Mutating a minibinder against Immunity protein 48

The binder covered a largely helical surface of Immunity protein 48, where nonpolar side chains lay among charged and polar ones. It was an 83-residue helical minibinder, and each variant was compared with the parent sequence, the best design up to that point. All structures and effects on binding were computed from a model of the interface, and none was measured.

Target sequence: MKELGKKGDKKELGKEEDKKEFRTDELENDAILAAAASELEQMVNQVCERIGTPLHETTELQRQVLAAFGFGAVYSITHRDRLTEPQAHALSIRMLIKPFNYSEQQAVDFVDDLIRVASNEETHPVMNTIIHRGINGHVQFVQEDHEALGRNIQEILDAVQQ

Starting binder: MRFKDFEDYRERIDRTIDRILAGDEDISLEDLLILYIYLLKKSEAFRRKYPGLLELFFAGDKERIIREFREFLREFWRRRFRR

In silico complex, binder last:
């Protein structure tokens, strides 16, 4: 005549909540950053579809323009998702490594250049414009306005390739 | 938004290094990421030894990140930053 409702792990509510809160915070940061990286890859793929050139077939000039455009998207995502500066920095480096296939050294150096250009229009007015166009490009991508996104980047490519 | 020079994080970087070398594993991913970017910028030896380490941050593999940092810091940090 014995029933055993063992309340095993229920009595560790405090430990579970502390552990859950700690892990939940870090997991949410991981998920946000991973989702941002995936979103950037999808945007770059969509841009390449719209211009009709797979990324591996782009010239170095085209790739640098696309990378600066994508850096503008990092600015937009950073503001939307309230990423920290280290997170935005890492996201930018990651984008240049995958999908843009730069080496880690090239990615670090290029991100430093992009940050400098974004902070001071006079450093490189054309590249600064491309970064700002990328901010708008991200909005167009999120709105699924692929025609506007395609016109946005194609006008840049046409202007720099004369 | 603006990106700061990572010298503004120097005290956090130094504390993170000390904690890793002391065997502490309760270090935030944010502090580890700050250290990663600093080492990526400042250390050619780090870049040569750890291609692909960035993906661990996106996967959230904190224990492996700390292990790799401890290994690097024990082998290289004294020659570069404490001598």

1. The binder was changed from K to R at position 4, a loop residue that only grazed the target's E85. With this mutation, it likely ranked alongside the parent sequence. R4 packed against E85 and formed a salt bridge and a backbone hydrogen bond with it. The charges were complementary, but the predicted benefit was nil, and the parent stayed.

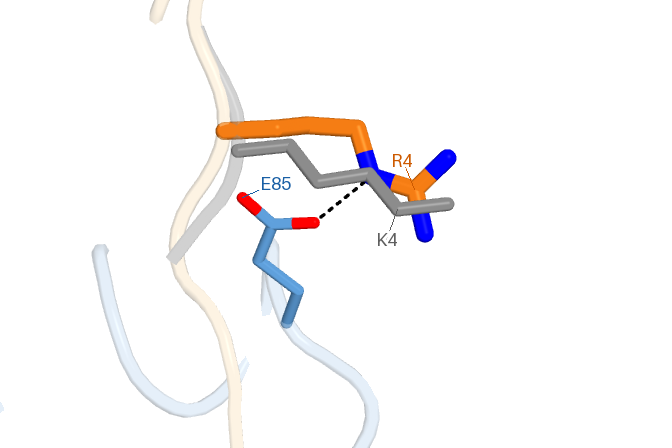
K to R at position 4 beside target E85, with the old side chain gray, the new one orange and the target blue. In every panel, a dashed line is a polar contact in that particular model; the text goes by what most predictions agree on, which may be fewer bonds.

2. This variant combined K to E at position 4, near target E85, with R to A at position 19, which had no stable target contact. If both were made, the binder was expected to bind about equally well. Neither new residue engaged the target, suggesting that a positive charge at position 4 was dispensable. Neither was kept.

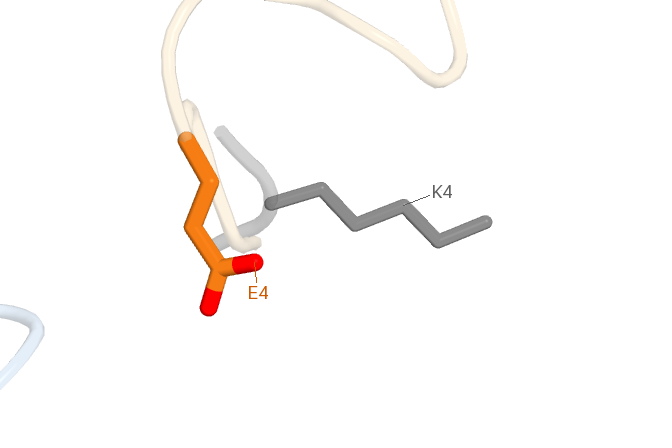
K to E at position 4, with the old binder overlaid on the new pose and no target residue near enough to draw.

3. The mutations were K to V at position 41, L to F at position 53 and F to L at position 58. K41 had paired with target D112, L53 had brushed E104, and F58 had rested on the target's L33, A37, L91 and R94. The model suggested that recognition was essentially unaffected, so the parent stayed. V41 merely grazed V108, F53 still brushed E104, and L58 retained target L33 and R94. The binder's K4 took up a salt bridge with D112, possibly compensating for K41.

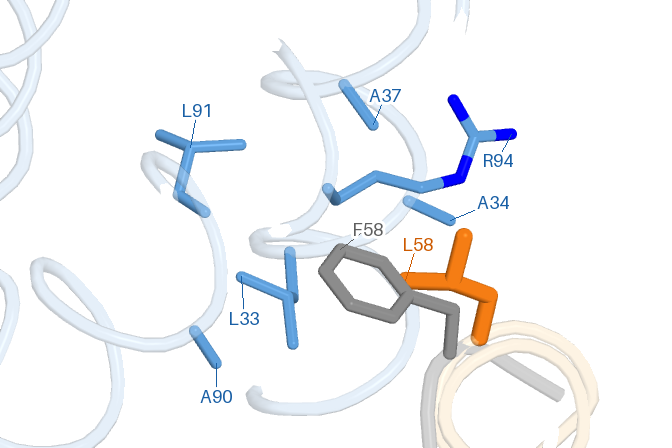
F to L at position 58 among target L33, A34, A37, A90, L91 and R94.

4. Next came K to H at position 4, near target E85; I to L at position 37, which lay against P86 and H89; and F to A at position 58, on the target patch around L91. Were the binder to take on all three, the predicted result was a large loss of binding. The model could not place this rejected variant reliably. Removing the ring at 58 plausibly left a nonpolar patch uncovered, though the other mutations could have contributed.

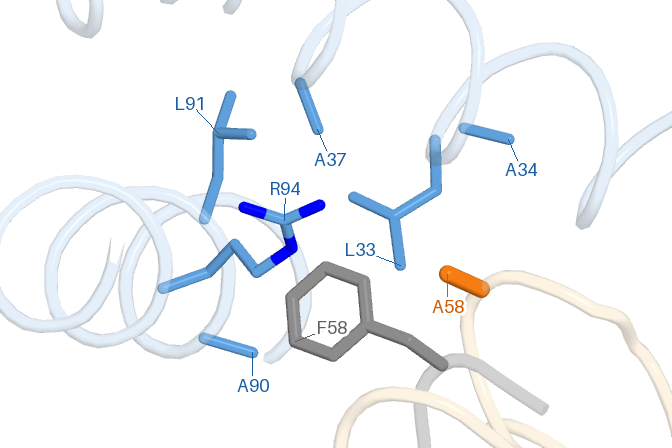
F to A at position 58 facing target L33, A37, L91 and R94.

5. F to K at position 3 replaced a ring that lay against target H89, and E to Q at position 55 altered the salt-bridge partner of target R94. After these mutations, the binder was predicted to hold on far more loosely, and both were dropped. No trustworthy pose emerged. A charge in place of an aromatic ring and a neutralized ion pair were both plausible causes.

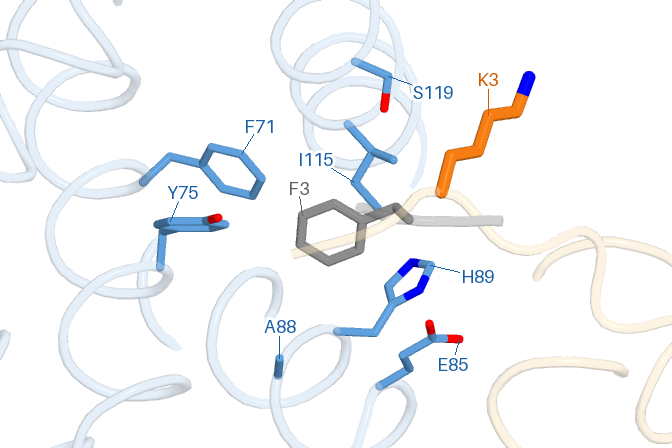
F to K at position 3 near target F71, Y75, H89 and I115.

6. This variant carried D to S at position 5, which lacked a stable contact; E to D at position 30, which hydrogen-bonded to target T84; and I to V at position 34, which touched P86. With these mutations, the binder likely ranked above the parent sequence, and it became the new parent. D30 hydrogen-bonded to both T84 and Q87, V34 kept P86, and S5 stayed clear. The binder's F3 also gained a backbone hydrogen bond to E85. The shorter acid may have fitted the two polar partners better, but its effect was not isolated.

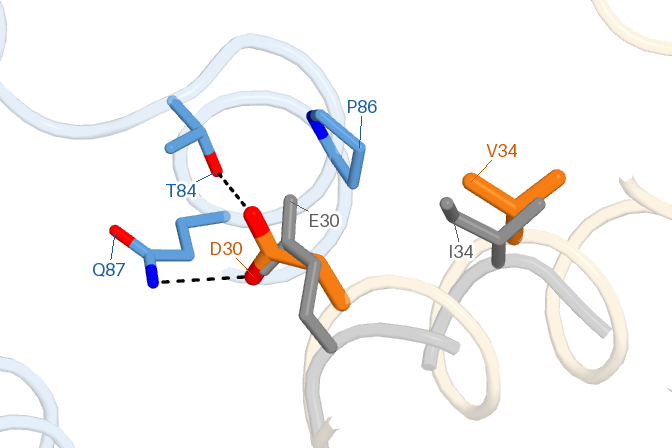
E to D at position 30 and I to V at position 34 beside target T84, P86 and Q87.

7. The mutations were K to L at position 4, D to F at position 30 and L to M at position 33. In the parent, the K4 backbone bonded to target E85, D30 bonded to T84 and Q87, and the binder's L33 packed against P86, Q87 and A90. If these were made, binding was expected to be much worse, so the parent stayed. M33 kept its neighbors, but F30 lay against T84 and P86 without hydrogen bonds. L4 moved to P86, and positions 3 and 4 both lost their backbone bonds to E85. Losing these polar links probably mattered.

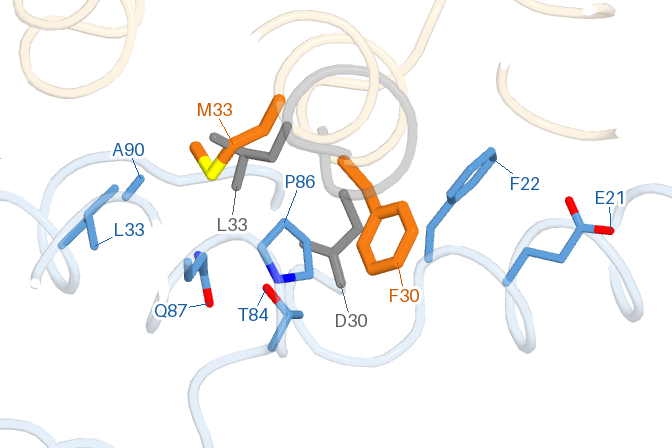
D to F at position 30 and L to M at position 33 near target T84, P86, Q87 and A90.

8. F to Y at position 3 came with K to I at position 4 and Y to K at position 36. F3 had nestled among target F71, Y75, E85, A88, H89 and I115, K4 had bonded to E85, and Y36 had skimmed E104. The model suggested that the set severely hindered recognition, and it was discarded. The pose shifted: Y3 retained only I115, I4 met P86 and H89, and K36 had no lasting contact. A new salt bridge from binder R2 to E85 did not compensate. Perhaps the pocket could not accommodate the added hydroxyl.

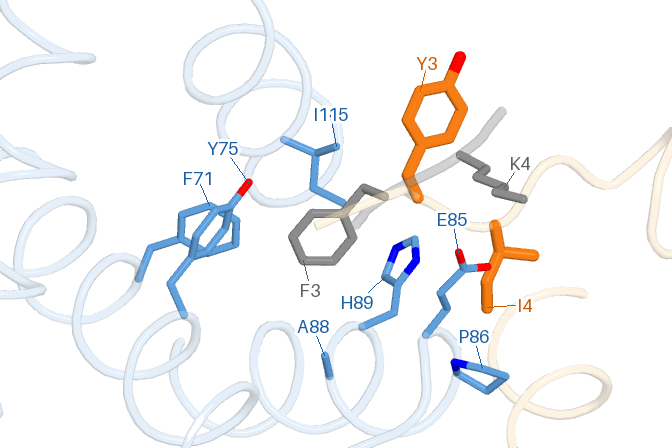
F to Y at position 3 and K to I at position 4 near target F71, Y75, E85, P86, H89 and I115.

9. This variant had F to L at position 3, in that same pocket; D to E at position 30, the partner of target T84 and Q87; and E to D at position 55, paired with R94. Were the binder to adopt them, the computed result was a steep loss of binding, so none was kept. L3 reached only E85 and H89, and E30 touched T84 and P86 without hydrogen bonds, while D55 preserved the salt bridge. An underfilled pocket and a poorly placed acid seemed the likelier causes.

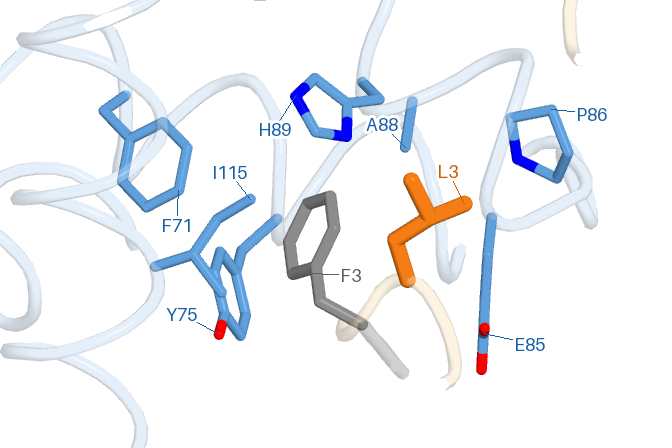
F to L at position 3 among target F71, Y75, E85, H89 and I115.

10. The sole mutation was L to M at position 53, where the side chain only brushed target E104. After it, the binder was predicted to hold on more tightly, and this variant became the parent. M53 made the same marginal contact, so the interface offered no explanation.

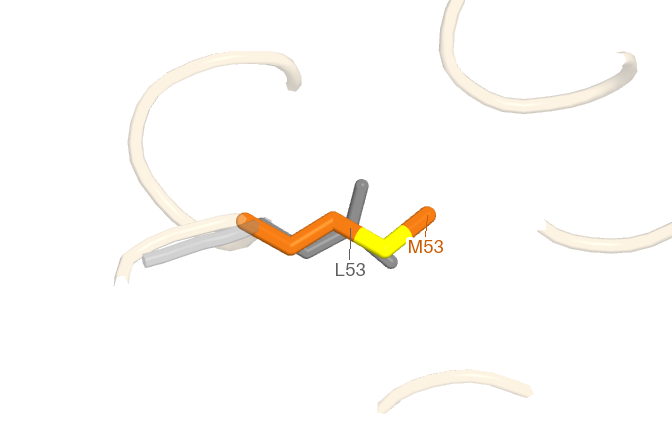
L to M at position 53, with no target residue near enough to draw.

11. The mutations were D to Y at position 30, F to Y at position 58 and K to H at position 62. D30 had bonded to target T84 and Q87, F58 had covered the patch around L91, and K62 had paired with E26. With all three, the binder likely ranked far below the parent sequence, which stayed. Its position on the target was too uncertain to interpret. A bulky ring at a polar site, a hydroxyl on a nonpolar patch or a lost positive charge could each have hurt.

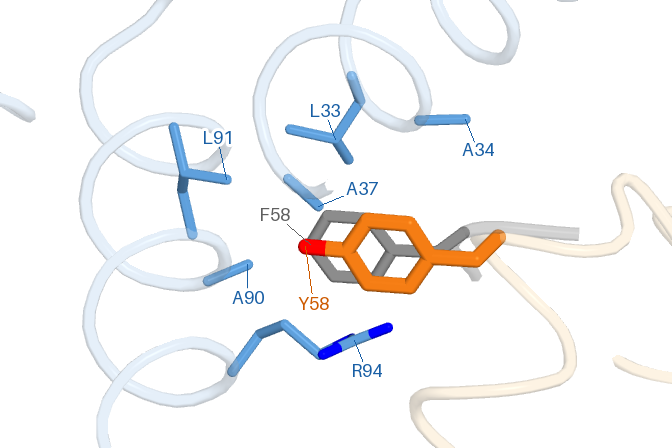
F to Y at position 58 facing target L33, A37, A90, L91 and R94.

12. E to F at position 68 altered a helical residue with no stable target contact. If this was made, the binder was expected to bind about as well as before. F68 also stayed off the target, presumably leaving the ring nothing to contribute, and it was not retained.

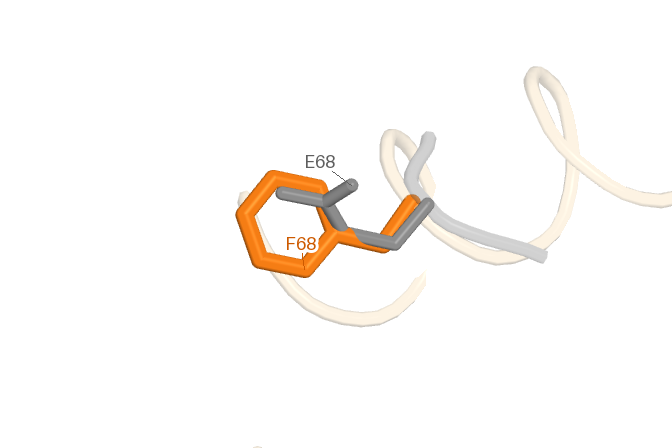
E to F at position 68, with no target residue within drawing range.

13. This variant combined F to Y at position 6, L to I at position 54 and R to Y at position 80. Of the old residues, only L54 engaged the target, at I93 and R94. The model suggested little change in recognition, and the parent stayed. I54 kept both contacts and neither tyrosine made any that lasted. Either aliphatic shape apparently suited position 54.

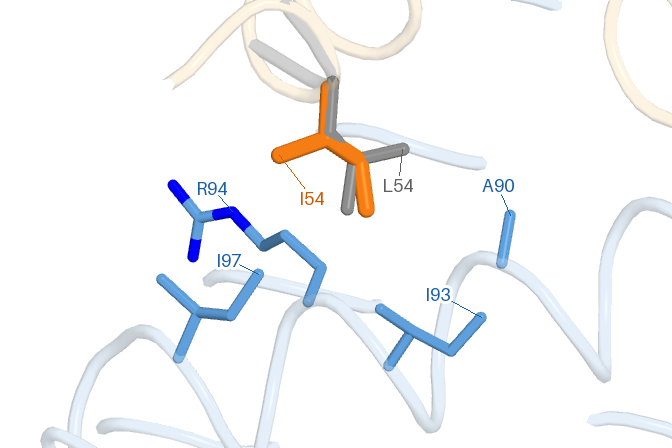
L to I at position 54 beside target A90, I93, R94 and I97.

14. The mutations were K to P at position 4, K to M at position 41 and P to E at position 51. K4 had bonded to target E85, K41 had touched V108 and paired with D112, and P51 had skimmed E104. Were the binder to take these on, the predicted result was a large loss of binding, so they were dropped. P4 touched E85 without the backbone bond, M41 touched V108 and D112 without the salt bridge, and E51 still skimmed E104. Binder F3 and D30 lost packing on E85 and Q87, respectively. Position 41 had lost its charge harmlessly in variant 3, but here no lysine remained at position 4 to substitute. Moving prolines may also have disturbed the loops.

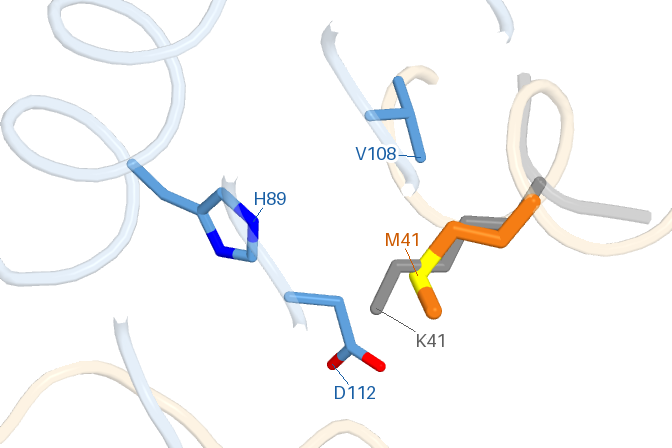
K to M at position 41 near target H89, V108 and D112.

15. L to I at position 33 changed the binder side chain lying against target P86, Q87 and A90. After this mutation, the modelled hold was about as tight as the parent's. I33 met the same residues, suggesting that branching mattered little here. The parent stayed.

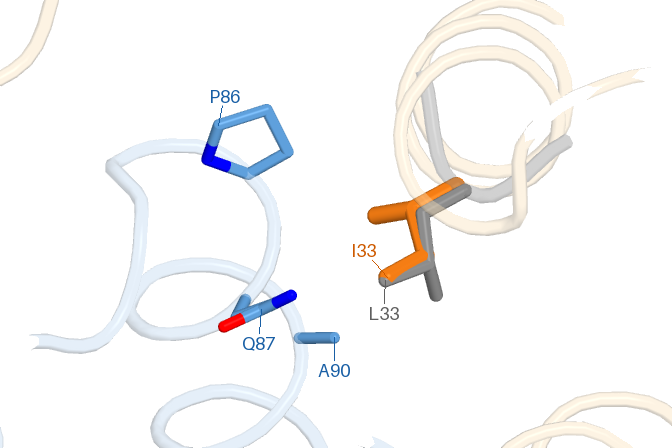
L to I at position 33 against target P86, Q87 and A90.

16. D to E at position 8 and F to L at position 69 changed helical residues that had no stable target contact. With both, the binder likely ranked above the parent sequence and replaced it. Neither new residue engaged the target, although the binder's K41 added packing against D112. Any effect was presumably indirect and could not be assigned to either mutation.

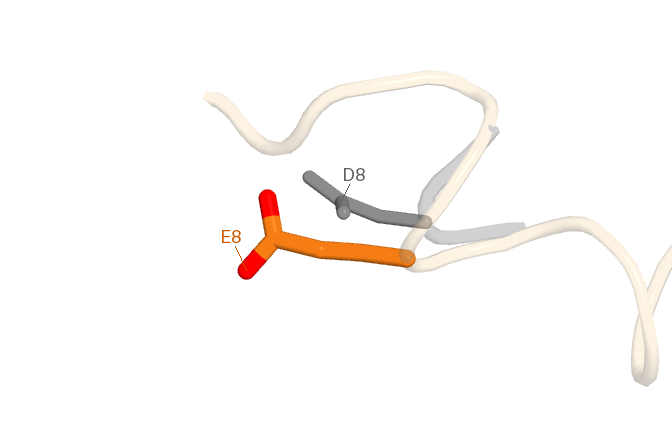
D to E at position 8, with no target residue close enough to show.

17. The mutations were Y to L at position 50, G to A at position 52 and F to L at position 58. Y50 had grazed target E104, the G52 backbone had hydrogen-bonded to it, and F58 had covered the patch around L91. If these were made, binding was expected to be far worse, and the parent stayed. L50 reached I97 and E104, but A52 lost the backbone bond. L58 gained A34 but gave up A90 and L91, while the binder's D30 lost Q87 and its L33 lost A90. Since L58 had been tolerated in variant 3, the loop mutations were the stronger suspects; the turn may have needed glycine's flexibility.

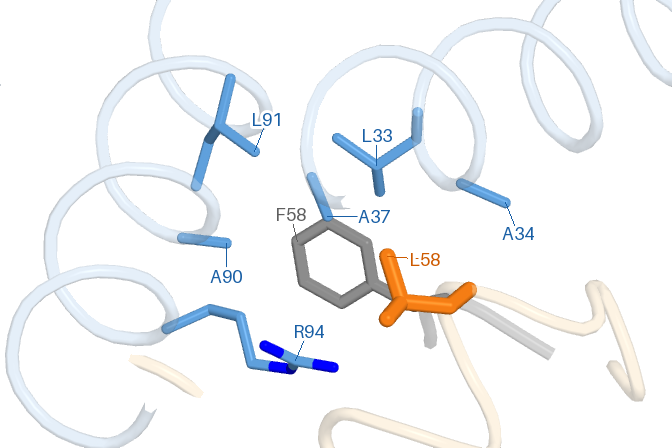
F to L at position 58 among target L33, A34, A37, A90, L91 and R94.

The best design was variant 16, predicted to bind far better than the start, with a confidently modelled interface. It carried S5, E8, D30, V34, M53 and L69.

Final binder: MRFKSFEEYRERIDRTIDRILAGDEDISLDDLLVLYIYLLKKSEAFRRKYPGMLELFFAGDKERIIRELREFLREFWRRRFRR

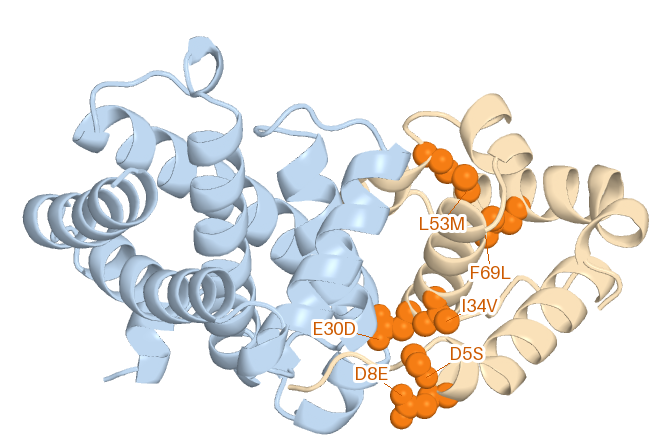
The whole final complex, with the target pale blue, the binder pale orange and side chains that differ from the start as orange spheres.

For this target, the predictions favored nonpolar packing bordered by well-placed polar contacts. Binder F3 filled the pocket around target F71, Y75, H89 and I115, and F58 covered target L33, A37, A90, L91 and R94. Between them, aliphatic residues at binder positions 33, 34, 37 and 54 lay along the target's P86 to R94 stretch, with L or I equally acceptable at 33 and 54. The preferred polar set was a short acid at 30 for T84 and Q87, glycine at 52 for a backbone bond to E104, and Y9 for E85. Salt bridges joined binder K41, E55 and K62 to target D112, R94 and E26, respectively.

The predictions argued against replacing F3 or G52, putting an aromatic ring at 30, or using A or Y at 58, although each warning came from variants with several mutations. An extra salt bridge at position 4 brought no predicted gain, whereas some conservative changes with little or no target contact did.